Shaping a minibinder against a bacterial CHAP domain

The target is a bacterial CHAP domain-containing protein, and the sequence shown may be just one domain of it. The binding site consists of a few strand residues and several glycine-rich loops, offering a mix of nonpolar, polar and charged groups.

Target sequence: MLLAQASLRYAISQLGVKEEPIGSNGGPQVTQYLKSVGLGAGHPWCMAFVYWNVNKACADLNLKNPLLRTGHVLHQYNNTSCKRIPARSSAVKPGDIFIMKIGSKGAGHTGFIEEVKNGYFITIEGNTNDEGSREGYEVCRRQRSISSIHAIIQLP

Starting binder, 91 residues: VLHVPFYSLRALVEFLERNELTIDEILEFVRFQKKAQREHRKKEGISPDEADNLTIVLDSMDYIALRAKGDEEKAREEVRDFIEDLKEVVQ

The predicted pose of the binder on its target:
Amino acid sequence: MLLAQASLRYAISQLGVKEEPIGSNGGPQVTQYLKSVGLGAGHPWCMAFVYWNVNKACADLNLKNPLLRTGHVLHQYNNTSCKRIPARSSAVKPGDIFIMKIGSKGAGHTGFIEEVKNGYFITIEGNTNDEGSREGYEVCRRQRSISSIHAIIQLP
Amino acid sequence: VLHVPFYSLRALVEFLERNELTIDEILEFVRFQKKAQREHRKKEGISPDEADNLTIVLDSMDYIALRAKGDEEKAREEVRDFIEDLKEVVQ
């Protein structure tokens, strides 16, 4: 739980980080997320964002990062040693990692759970658009219906 | 032709099924589609959930193109497999 809380605090500290230029999957901080998983600028970065924040928390706590070092969402989900729980589980907590999945093989998205509400999550995510007042692709807070979430990964 | 926007997952999948793109065309296509969604999604009546699904699929295409590292046959095969997987979702 300490790792999950610390990772979420780092993710919250990143709110407002934007691609430079918008739509490029690039920019100074986005490139740091991507570098943490061995990728260069221009790659989709939602999983890299998650990995980077867990890495920061692990460094503070003198822990080894329990996530696979990958930028590929469904590769992480399918191969992680971390505990997986259903999105509807009452065990879902702040700092948990959500997985969205389209199709059976390839299209995924991920971010952190900030808060569990009735029927939806408040999330912190990279590589997404805000539904409202924000412009372009950035680290932002979203609302995600629980029915849109395939599964949850819990950090140890 | 790469500069025609798609605002539903079904339309996007149908286009990709019928049109083989090179790696460079995929990268250009993804950038165009994301820009069109950012600029026009409210005017076009795209639901937030549909916009999210489109973005997720477009990012997956981008990832396929980038990891192919110029191998056009590898990219083509992976896109074909990816689109076949998605046809189930869009009916």

Structures and outcomes alike come from computed predictions, not from measurements. Each mutant is made from the running best and compared with it, beginning with the starting binder.

Problem. What does K34R do to helix 2 of the binder?

Solution. The modelled interaction gets weaker. Lys34 rests against target Tyr137, and the mutant cannot be placed reliably on the target. Since arginine keeps the charge, its broader tip may be the difficulty. Lysine stays.

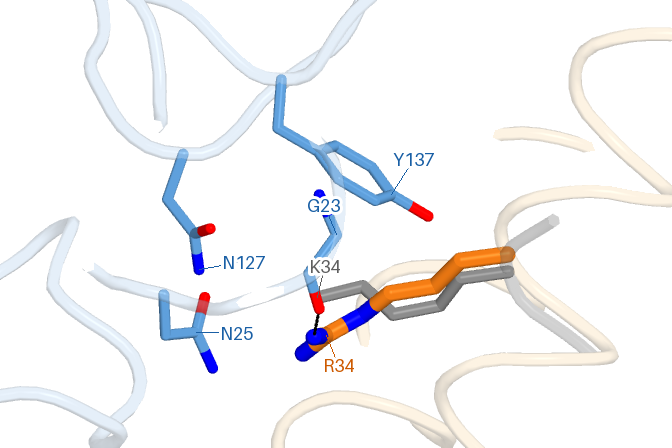
K34R is shown with the old side chain in gray, the new one in orange, and target Gly23, Asn25, Asn127 and Tyr137 in blue. Here and below, any dashes link polar atoms that lie close in one sampled model; the description keeps to bonds found in a majority of the models.

Problem. How does D85N, which removes a charge from helix 4, fare?

Solution. Predicted binding weakens, so aspartate stays. Asp85 lies along the target's Gly103 to Lys105 loop, hydrogen bonding to its backbone and to the Ser104 side chain. The mutant's structure is uncertain, but a neutral amide probably holds these groups less well than a carboxylate.

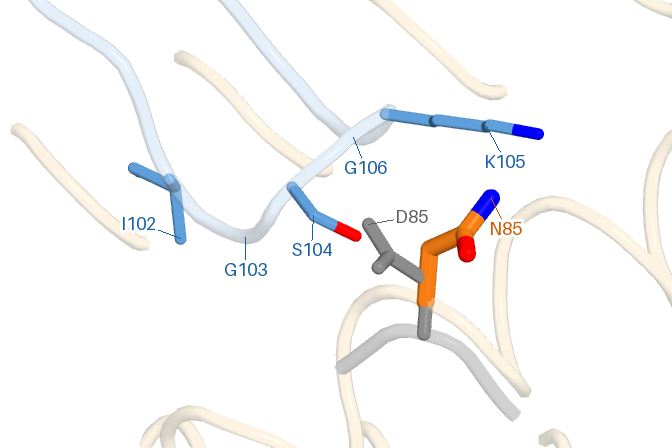
D85N is shown beside the target loop from Ile102 to Gly106.

Problem. What follows from I56H in helix 3?

Solution. The modelled interaction becomes much weaker, and the mutation is dropped. Ile56 nestles among target Ile102, Ala107, Gly108 and His109. No dependable structure emerges for histidine, whose flat, polar ring may suit this largely nonpolar patch poorly.

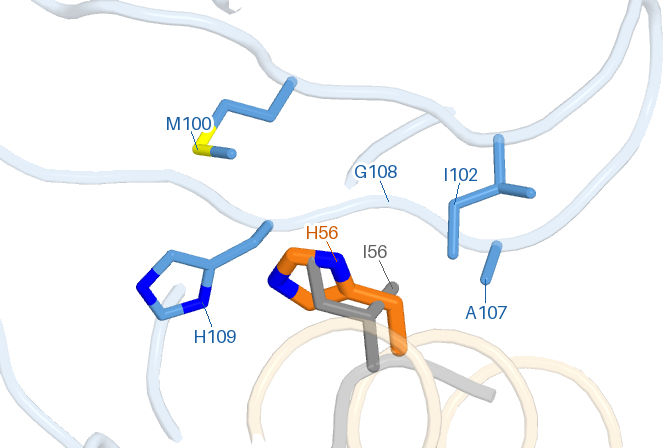
I56H is shown with target Met100, Ile102, Ala107, Gly108 and His109.

Problem. How does the helix 3 pair I56R/Y63F compare?

Solution. Computed binding is weaker, and neither mutation is kept. Arg56 still touches target Ile102 and hydrogen bonds to His109 and the Asn127 backbone, but leaves Ala107 and Gly108. Phe63 retains tyrosine's contacts with target His43, Pro44 and His72, while binder Asp62 loses its hydrogen bond to target Asn25. Lost packing may outweigh the new bonds, though the two mutations' effects cannot be separated.

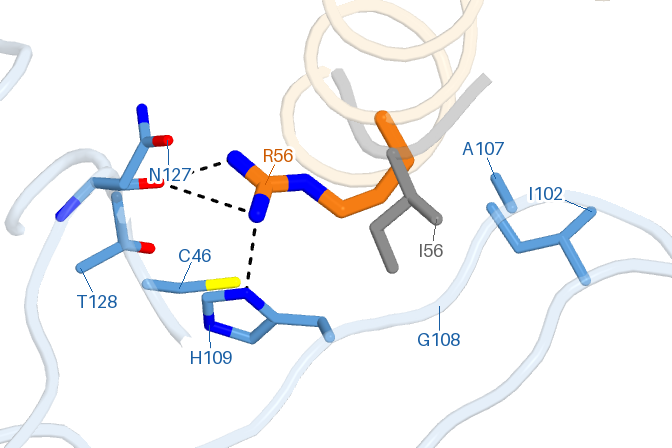
I56R is shown with target residues including Ile102, Ala107, His109 and Asn127.

Problem. What happens when D52E lengthens an acidic side chain in helix 3?

Solution. The modelled interaction weakens. Asp52 forms salt bridges with target Arg142 and Arg144. Glutamate has the same charge, so its extra length is the likely obstacle, although the mutant's geometry is unresolved. Aspartate remains.

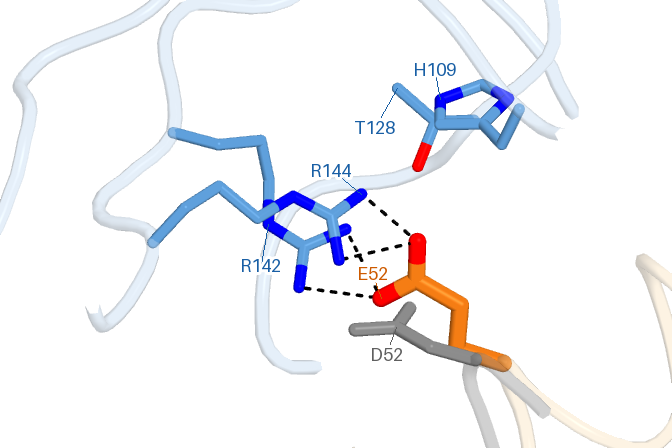
D52E is shown with target His109, Thr128, Arg142 and Arg144.

Problem. K34L/D59V makes two charged positions nonpolar. What is the result?

Solution. Predicted binding is far weaker, and the pair is discarded. Leucine replaces the lysine beside target Tyr137. In helix 3, Asp59 touches target Pro44 and makes a hydrogen bond to Asn127 that valine's side chain cannot supply. That loss may matter, but without a trustworthy structure neither mutation can be singled out.

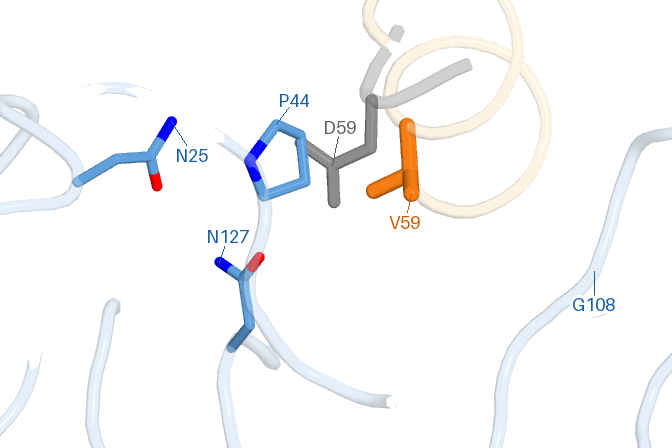
D59V is shown with target Asn25, Pro44, Gly108 and Asn127.

Problem. What does R31F/L66Q, spanning helices 2 and 3, do?

Solution. It weakens the modelled interaction and is set aside. Arg31 hydrogen bonds to the backbone of target Gly23, which Phe31 only grazes. Gln66 keeps leucine's contact with target His43 and adds hydrogen bonds to it and the Gly42 backbone. Other bonds appear too, but binder Ser60 loses its packing with target Ala107, and binder Asp62 its bond to target Asn25. The gains apparently fail to cover the losses.

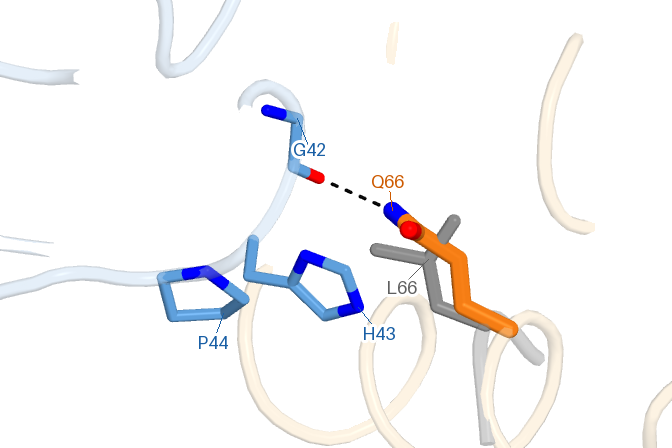
L66Q is shown with target Gly42, His43 and Pro44.

Problem. How does the binder respond to R41Y/D52H?

Solution. Computed binding weakens sharply, so neither mutation carries forward. Arg41, in helix 2, only brushes target Asn129 to Glu131, whereas Asp52 pairs with target Arg142 and Arg144. A bulkier ring lacking negative charge could fit badly there, but the complex is uncertain and Tyr41 may contribute.

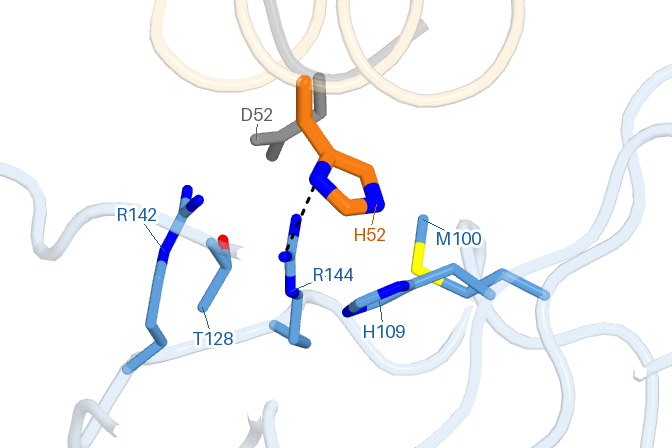
D52H is shown with target Met100, His109, Thr128, Arg142 and Arg144.

Problem. What about L9N/K42T, in helices 1 and 2?

Solution. The modelled interaction is much weaker, and the running best stands. Contacts do not explain this: Leu9 has no consistent target partner, Lys42 scarcely reaches target Gly132, and the mutant has no reliable placement. A polar residue at position 9 might disturb the binder's own fold.

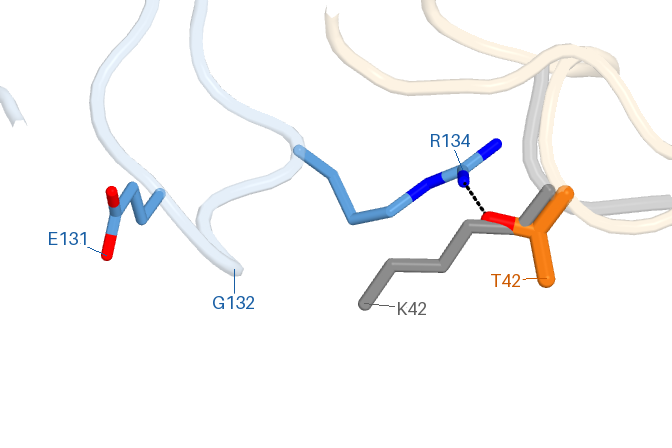
K42T is shown with target Glu131, Gly132 and Arg134.

Problem. L86F puts an aromatic ring in helix 4. With what effect?

Solution. Predicted binding becomes far weaker, so leucine is retained. Leu86 sits against target Ile102. The larger, stiffer phenylalanine may crowd that spot or the binder's own helices, though the model is too uncertain to show this.

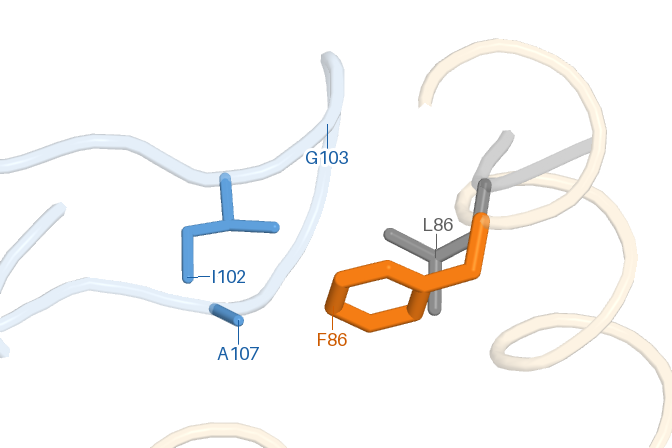
L86F is shown with target Ile102, Gly103 and Ala107.

Problem. S60Y puts an aromatic ring in helix 3. How does it fare?

Solution. The modelled interaction gets much stronger, and this mutant becomes the running best. Ser60 touches only target Ala107, while Tyr60 spans His72, Gly106 and Ala107. The ring probably fills space that serine leaves empty. Meanwhile, binder Val57 gains contact with target Ile102 as binder Leu86 loses it.

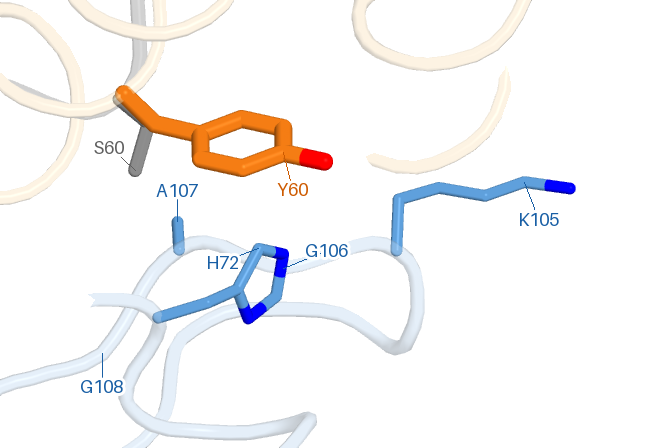
S60Y is shown with target His72 and Lys105 to Gly108.

Problem. With Tyr60 in place, what does R31H/D59L do?

Solution. Computed binding weakens, and the pair is left behind. Arg31 now only skims target Gly23 and Ser24, and His31 finds no lasting partner. Leu59 keeps contact with target Pro44 but gives up the hydrogen bond to Asn127, and binder Tyr60 slips off target His72. This suggests a preference for aspartate at 59, although that position is not changed alone.

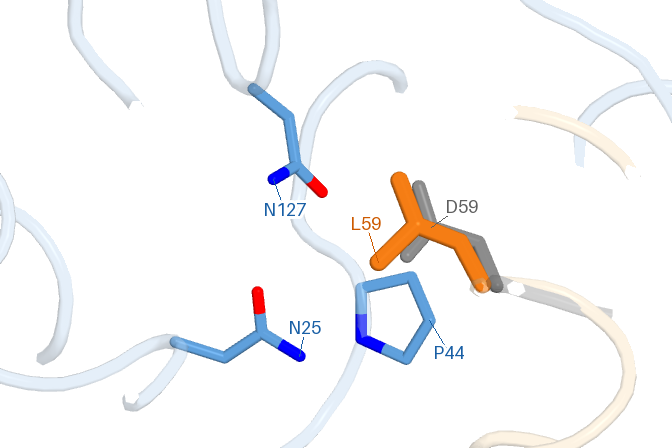
D59L is shown with target Asn25, Pro44 and Asn127.

Problem. What comes of reversing a helix 3 charge with R67E?

Solution. The predicted interaction is much stronger, so Glu67 joins the running best. Arg67 hardly meets target His72, whereas Glu67 lies against target His43 and hydrogen bonds to it. Binder Tyr60 and Asp59 also gain hydrogen bonds, to target His72 and Asn25 respectively. A carboxylate plausibly suits these histidines better because it can accept a bond from a ring NH.

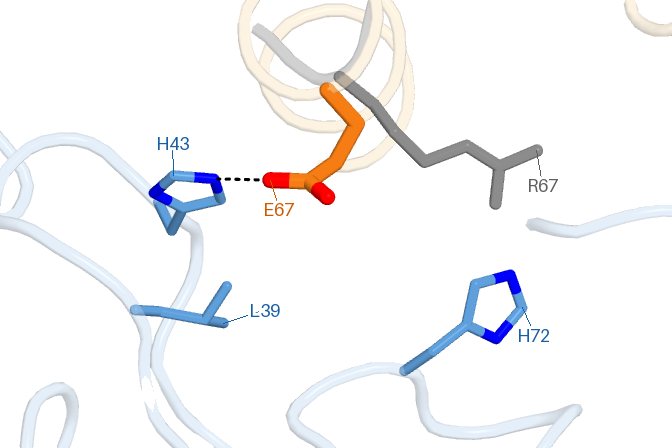
R67E is shown with target Leu39, His43 and His72.

Problem. How does Q37L/D62T, in helices 2 and 3, compare?

Solution. The modelled interaction strengthens, and both mutations enter the running best. Thr62 settles against target Pro44, which Asp62 only brushes at this stage, and binder Arg41 gains a hydrogen bond to the backbone of target Glu131. Neither residue at 37 makes steady target contact. Threonine's methyl group may suit the proline ring, or leucine may steady its helix, so the credit remains shared.

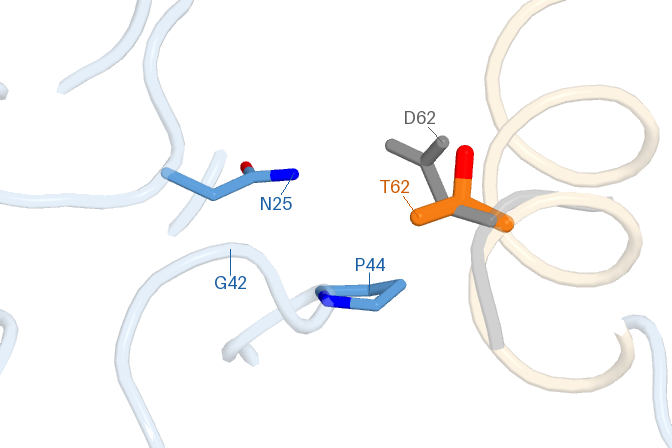
D62T is shown with target Asn25, Gly42 and Pro44.

Problem. What happens when D52S replaces an acid with a small hydroxyl side chain?

Solution. Predicted binding is essentially unchanged, and the running best keeps Asp52. Ser52 trades the salt bridges to target Arg142 and Arg144 for a hydrogen bond to Arg144. Binder Asp49 picks up a salt bridge with target Arg142, which may compensate.

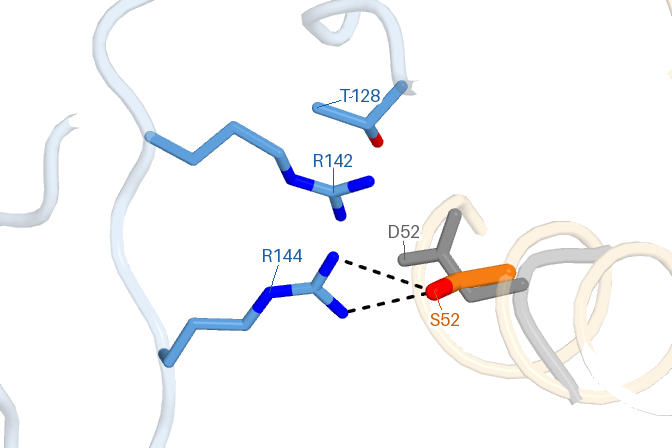
D52S is shown with target Thr128, Arg142 and Arg144.

The best design overall carries Q37L/S60Y/D62T/R67E, and its modelled interaction is much stronger than the starting binder's, with a confidently predicted interface.

Final binder: VLHVPFYSLRALVEFLERNELTIDEILEFVRFQKKALREHRKKEGISPDEADNLTIVLDYMTYIALEAKGDEEKAREEVRDFIEDLKEVVQ

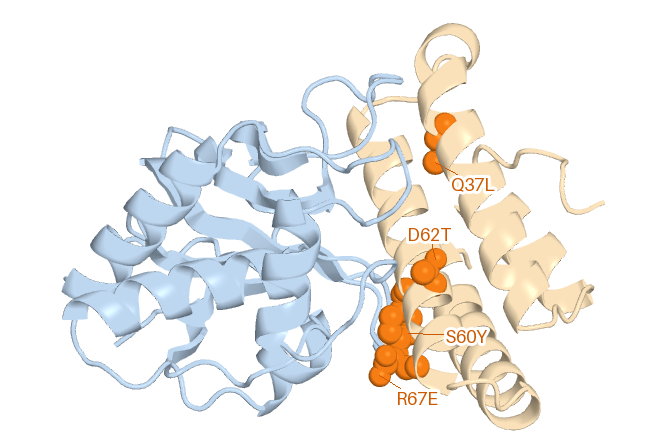
The final complex is shown with the target in pale blue, the binder in pale orange and side chains that differ from the start as orange spheres.

The predictions favor an interface carried by binder helix 3. The clearest gains come from tyrosine at 60, reaching from target His72 to Ala107, and glutamate at 67, bonding to target His43. Position 56 appears to prefer a branched, nonpolar side chain beside target Ile102. Position 52 suits a short polar one, aspartate or serine, facing target Arg142 and Arg144. Aspartate at 59, threonine at 62 and leucine at 37 have support only from paired mutations. Binder Tyr63 and Leu66 add packing around target His43.

On the flanks, the models favor lysine at 34 against target Tyr137, aspartate at 85 against the target's Ser104 loop, and leucine at 86. They argue against histidine at 56, phenylalanine at 86 and larger side chains at 52, and against assuming that conservative swaps such as K34R or D85N are harmless.